# Mutating a minibinder against a Christensenella sigma-70 region 4 protein

The target was the RNA polymerase sigma-70 region 4 domain-containing protein from Christensenella.

Target sequence: MQDIEKKLYRYAEYQRRIKELQQQIDEVLQQHNALWDGMLKAPSLDDVRIQGGFTSDPVYSAVQKMIDVYGARIEAIKNEISNLFYLVDDIMRMINEAGLTEKEREYIQYRYFEGLRVSQIAARMDYSEKQVWRLKQSALKKMKHDH

Starting binder: GEEEERKEAERRRKNLIEIAEQAKDALEQRLKDQEESGKASEEVLDKMRDHIKAAKKLLKKAKKVKDIEESDKILRATFSSLRNAQTVVILN

Predicted complex (target, then binder):
Amino acid sequence: MQDIEKKLYRYAEYQRRIKELQQQIDEVLQQHNALWDGMLKAPSLDDVRIQGGFTSDPVYSAVQKMIDVYGARIEAIKNEISNLFYLVDDIMRMINEAGLTEKEREYIQYRYFEGLRVSQIAARMDYSEKQVWRLKQSALKKMKHDH
Amino acid sequence: GEEEERKEAERRRKNLIEIAEQAKDALEQRLKDQEESGKASEEVLDKMRDHIKAAKKLLKKAKKVKDIEESDKILRATFSSLRNAQTVVILN
Repeated sequence: MQDIEKKLYRYAEYQRRIKELQQQIDEVLQQHNALWDGMLKAPSLDDVRIQGGFTSDPVYSAVQKMIDVYGARIEAIKNEISNLFYLVDDIMRMINEAGLTEKEREYIQYRYFEGLRVSQIAARMDYSEKQVWRLKQSALKKMKHDH
Repeated sequence: GEEEERKEAERRRKNLIEIAEQAKDALEQRLKDQEESGKASEEVLDKMRDHIKAAKKLLKKAKKVKDIEESDKILRATFSSLRNAQTVVILN
């Protein structure tokens, strides 16, 4: 019972994290664009070369580093998003395979994904709180049995 | 004065051309690496190729134009194409 409820509450957490990670991709792209703007405003290549202390092509090296660093950051973010989608899919399979009634599915949505309190759920479903409690127990029992 | 402003403008033009050349070379090498790895889809590779090709054409044009203002405009477009090519690489 507690393990199943823990998984159901984690669905909303995973969805929030996915949204945060998608925003981080946008932030990385903004940083990338800022570096390109800096190149357009650079007074000379000598300033870049002096800072680096090398005789090589500093712009070539800078572009390669930008691709490698920002590419690796984006790849890591995408991998974390992919793992979170896998975890969300696992939760949805648990729900879909449990043989829940439509009302039981509505309870899961309201309680665990939308975070509504029992009184709010009862009002929405035109049920008593006792009826909502019965939906909870029936849904959780079905999901426990099916795993 | 006016002579110093003209010298600064030509120095800026030369600097932007050299930056664009080195960035183009780095992106051409990255494209080659992406083609050899097989990780990127053909659609992604085509987008990168298109952006690099546009940048090369614009850079060649910028080198020929005598007017500093027009050269600067073309170089800004060149950098936009190079940035787009890099964006395709880092997103995929």

All structures and binding effects here were computed rather than measured, and may be mistaken.

## Arg83 to Leu, Ile90 to Thr

On the binder's third helix, Arg83 lay against target Trp36 and formed a salt bridge with Asp37, while Ile90 sat among target Leu29, His32, Ile67, Tyr70 and Gly71. The variant was a predicted loss. It had no reliable pose, perhaps because leucine removed the charge and threonine brought a hydroxyl into a largely nonpolar patch.

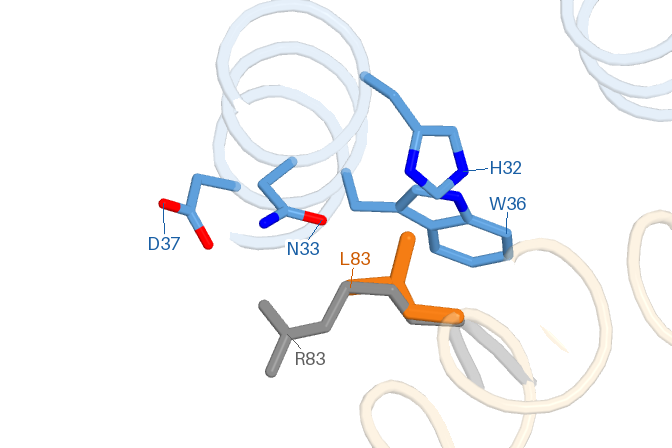
Arg83 to Leu, overlaid on the earlier pose near target Trp36 and Asp37, with the old side chain gray, the new orange and target residues blue. Each close-up shows one of several predicted models, with close polar atoms joined by dashes; the text follows the consensus of the predictions, so the two can differ.

## Arg30 to Leu, Arg83 to Asp

Binder Arg30, on the first helix, hydrogen-bonded to target Gln64, touched Ile67 and paired with Asp68, much as Arg83 paired with target Asp37. Replacing both arginines brought a predicted loss. The binder's placement was uncertain, but neither salt bridge could survive, and the new aspartate may have repelled Asp37.

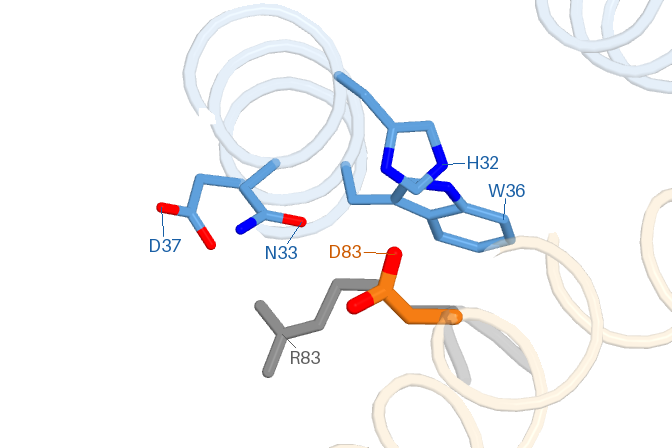
Arg83 to Asp, overlaid on the earlier pose near target Trp36 and Asp37.

## Leu16 to Met, Ile90 to Leu

Leu16, on the binder's first helix, touched target Leu40, and Ile90 occupied the patch around target Ile67. These conservative mutations gave a predicted loss. No dependable complex emerged, suggesting that shape mattered as well as hydrophobicity at one or both sites.

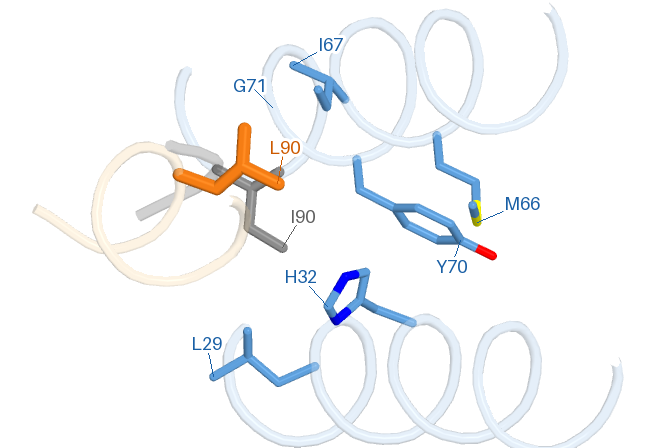
Ile90 to Leu, overlaid on the earlier pose near target His32, Ile67 and Tyr70.

## Ala26 to Arg, Leu82 to Gly

Binder Ala26 nestled against target Tyr60, Val63 and Gln64, while Leu82 leaned on target Trp36. The result was a predicted loss, without a settled pose. Arginine may have been too bulky, and glycine would both remove a packing side chain and destabilize the helix.

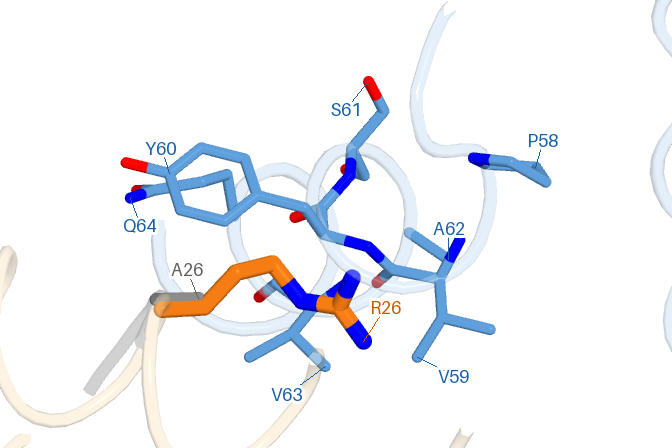
Ala26 to Arg, overlaid on the earlier pose near target Tyr60, Val63 and Gln64.

## Arg12 to Ile, Ile19 to Val

On the binder's first helix, Arg12 hydrogen-bonded to the backbone of target Leu40, and Ile19 met target Met39 and Val59. A predicted loss followed, with the interface unresolved. Isoleucine's side chain cannot make that bond, and the shorter valine may have left a gap.

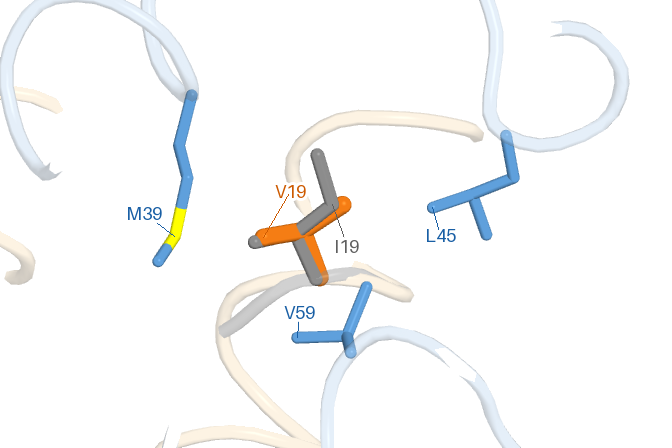
Ile19 to Val, overlaid on the earlier pose near target Met39, Leu45 and Val59.

## Arg30 to Ser, Arg83 to Ser

These binder arginines reached target Asp68 and Asp37, respectively. Shortening both led to a predicted loss and no trustworthy pose. Serine stayed polar but probably lacked the reach and charge to substitute.

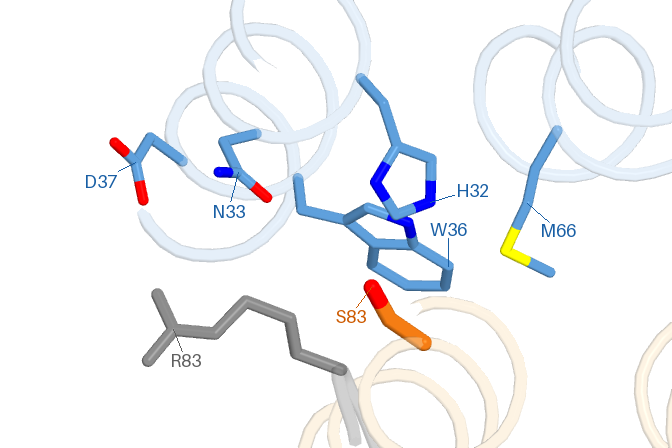
Arg83 to Ser near target Trp36 and Asp37.

## Gln22 to Asn, Arg83 to Asn

Binder Gln22 lay against target Asp57, Val59 and Tyr60, hydrogen-bonding to the backbone of Val59 and Tyr60; Arg83 contacted target Trp36 and Asp37. The variant came out as a predicted loss and could not be placed reliably. Asparagine may have fallen short of that backbone, and could not form a salt bridge.

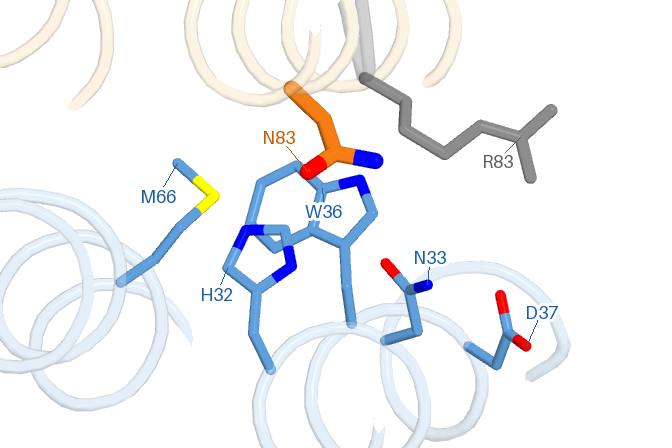
Arg83 to Asn near target Trp36 and Asp37.

## Glu18 to Trp, Leu27 to Met

From the binder's first helix, Glu18 only grazed target Leu45, and Leu27 brushed target Ile67. Mutating them produced a predicted loss. The pose was uncertain, and such marginal contacts did not explain why.

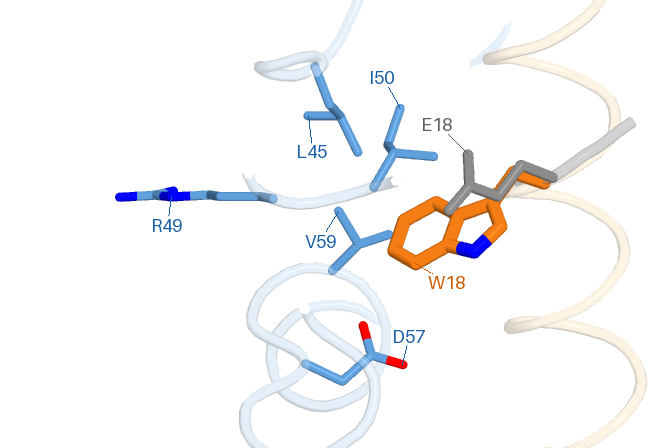
Glu18 to Trp near target Leu45, Asp57 and Val59.

## Arg83 to Met, Thr87 to Phe

Binder Arg83 engaged target Trp36 and Asp37; a turn along, Thr87 skimmed target Leu29 and His32. This pair registered a predicted loss, with no clear binding mode. Methionine gave up the charge, and phenylalanine may have crowded the target helix.

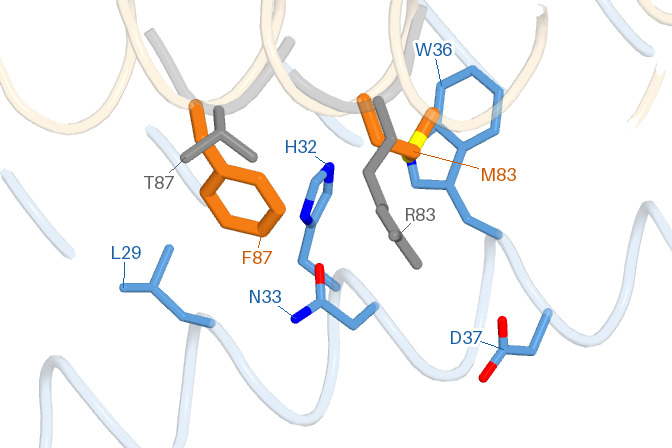
Arg83 to Met and Thr87 to Phe, overlaid on the earlier pose near target Leu29, His32, Trp36 and Asp37.

## Ala23 to Tyr, Ile90 to Val

Binder Ala23 touched target Trp36, and Ile90 sat between target Leu29 and Tyr70. The outcome was a predicted loss. With no credible pose to inspect, crowding by tyrosine and looser packing by valine were both plausible.

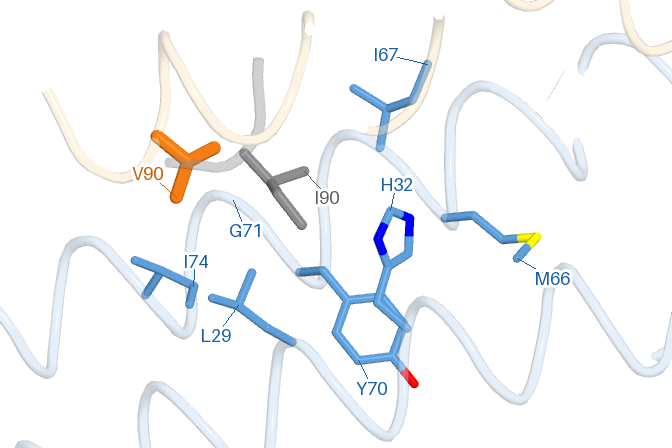
Ile90 to Val near target Leu29, His32, Ile67 and Tyr70.

## Arg83 to Ile, Leu91 to Tyr

Binder Arg83 paired with target Asp37, while Leu91 touched target Leu29 and hydrogen-bonded through its backbone to target Lys78. The mutations amounted to a predicted loss and left the complex ill-defined. The missing charge or a poorly fitting ring could have been responsible.

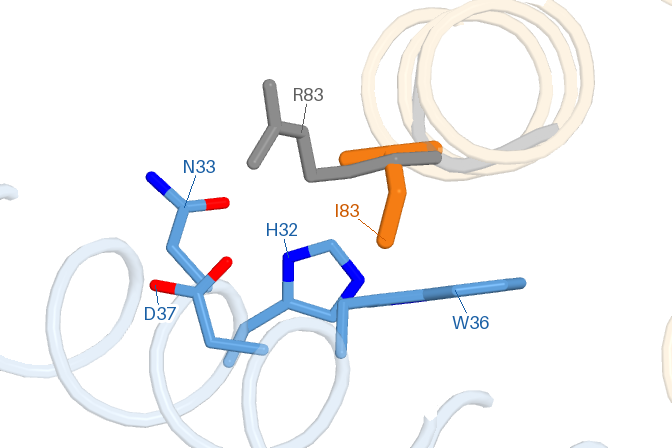
Arg83 to Ile, overlaid on the earlier pose near target Trp36 and Asp37.

## Gln22 to Met, Ala26 to His

Binder Gln22 and Ala26 both contacted target Tyr60, the glutamine also bonding to its backbone. The variant showed a predicted loss, with no convincing placement. Methionine lacked the hydrogen-bonding amide, and histidine was possibly too large.

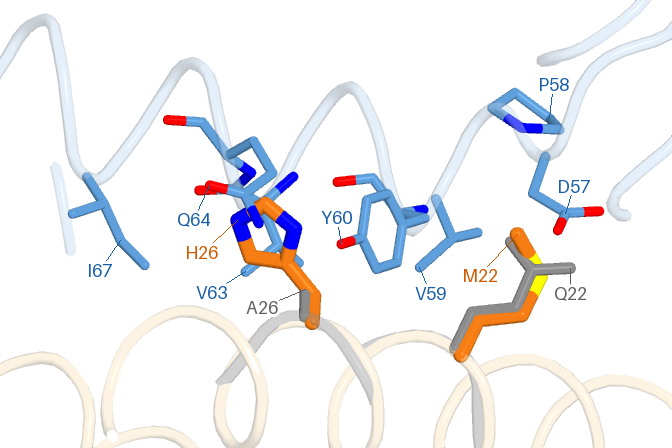
Gln22 to Met and Ala26 to His, overlaid on the earlier pose near target Val59, Tyr60 and Gln64.

## Asn15 to Gln, Phe79 to Leu

In the starting binder, still the best design so far, Asn15 touched target Ser44 and Leu45, and Phe79 rested on target Trp36 and Leu40. The variant gave a predicted gain, and both mutations were carried forward.

Gln15 kept contact with target Leu45 and hydrogen-bonded to its backbone, while Leu79 retained phenylalanine's partners. Elsewhere, binder Arg12 gained a bond to the backbone of target Ala42, and binder Leu91 lost its bond to target Lys78. Glutamine's longer reach or leucine's smaller size may have helped; neither was tested alone.

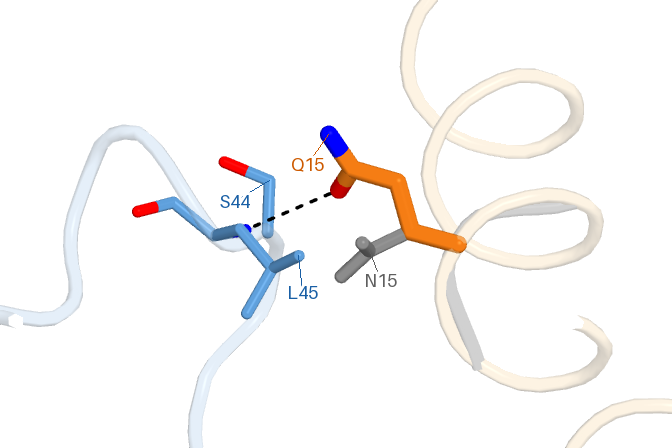
Asn15 to Gln near target Ser44 and Leu45, with the old binder overlaid on the new pose.

## Gln15 to Asn, Arg83 to Met

Binder Gln15 now bonded to the backbone of target Leu45, and Arg83 still met target Trp36 and Asp37. The predicted loss was large, and no reliable pose remained. Leu79 apparently could not compensate for the shortened amide and missing salt bridge together.

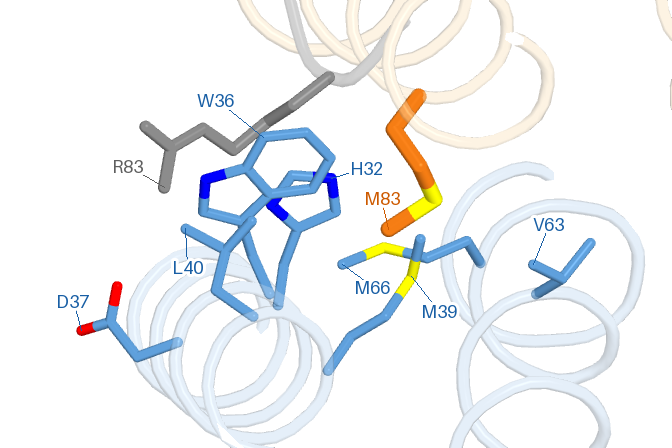
Arg83 to Met near target Trp36, Asp37 and Leu40.

## Ser80 to Asn, Gln86 to Met

On the binder's third helix, Ser80 had no consistent target partner. Gln86 touched target His32 and Ile67 and hydrogen-bonded to the backbone of Met66 and Ile67. A large predicted gain made this variant the best design so far, with both mutations kept.

The pose shifted, and Met86 settled among target His32, Trp36, Val63 and Met66. Binder Gln15 switched its backbone partner from target Leu45 to Ala42, and binder Ile19 reached target Leu40. A flexible, nonpolar side chain probably suited the mostly hydrophobic pocket better than an amide. Asn80 made no lasting target contact, but an indirect contribution could not be excluded.

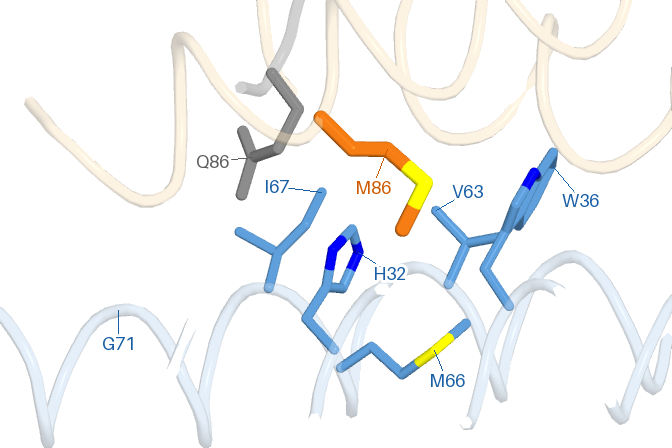
Gln86 to Met near target His32, Trp36, Val63 and Met66.

## Arg30 to Met, Leu82 to Phe

Binder Arg30 bonded to the side chain and backbone of target Gln64, touched Ile67 and paired with Asp68; Leu82 contacted target Trp36. Against the best design so far, this was a large predicted loss.

Met30 touched target Gln64 and Ile67 without the polar bonds, and Phe82 stayed on target Trp36. Binder Arg83 regained a salt bridge to target Asp37, but binder Gln22 lost its packing against target Tyr60. Removing Arg30's polar network was a likely cause, though phenylalanine's bulk may have contributed.

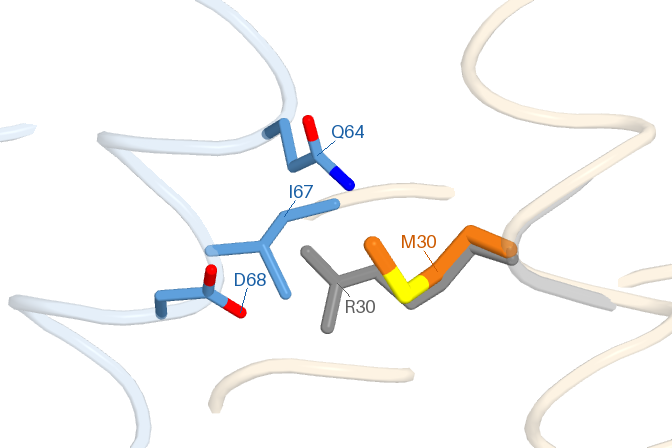
Arg30 to Met near target Gln64, Ile67 and Asp68.

## Ala26 to Tyr, Ile90 to Tyr

Binder Ala26 fitted against target Tyr60, Val63 and Gln64, its backbone bonding to Gln64, while Ile90 met target His32, Ile67 and Tyr70. The tyrosines brought a steep predicted loss.

In a shifted pose, Tyr26 touched target Ile67 instead, and Tyr90 lay against target Leu29, His32, Gly71 and Ile74. Binder Arg11 gained a salt bridge to target Asp46, but Gln15 lost its bond to target Ala42. The rings probably needed more room than the earlier fit allowed.

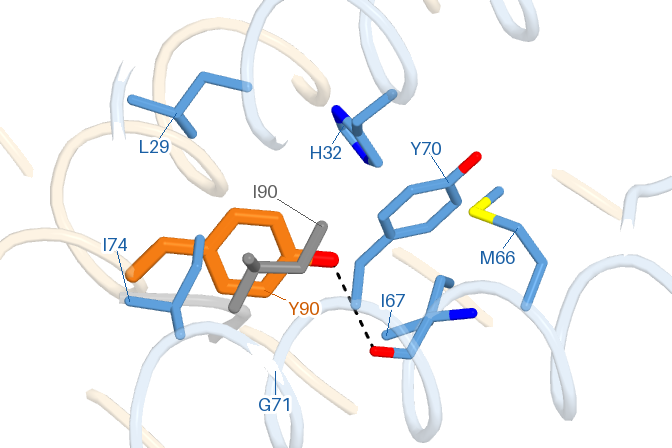
Ile90 to Tyr near target Leu29, His32, Gly71 and Ile74.

## The final design

The best design overall carried Asn15 to Gln, Phe79 to Leu, Ser80 to Asn and Gln86 to Met, a large predicted gain over the start.

Final binder: GEEEERKEAERRRKQLIEIAEQAKDALEQRLKDQEESGKASEEVLDKMRDHIKAAKKLLKKAKKVKDIEESDKILRATLNSLRNAMTVVILN

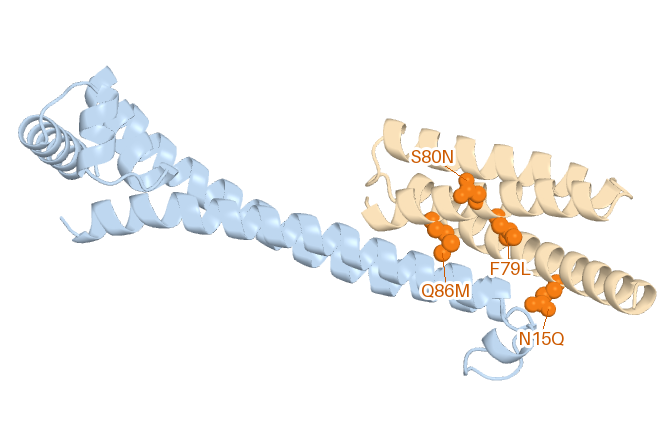
The final complex, with the target pale blue, the binder pale orange and the mutated side chains as orange spheres.

The predictions favored a hydrophobic, nonaromatic face on the binder's third helix: Leu79 and Leu82 against target Trp36, Met86 between target His32, Trp36, Val63 and Met66, and Ile90 beside target Ile67 and Tyr70. On the first helix, they favored glutamines at 15 and 22 to reach the target backbone, nonpolar Ile19, small residues at 23 and 26, and Arg30 facing target Gln64 and Asp68.

Because mutations came in pairs, warnings about individual positions remained tentative. Predicted losses accompanied bulk at binder positions 23 and 26 and every replacement tried for Gln22, Arg30, Leu82 or Ile90. The predictions also favored keeping binder Arg83, although in the final model it rested on target Trp36 without its salt bridge.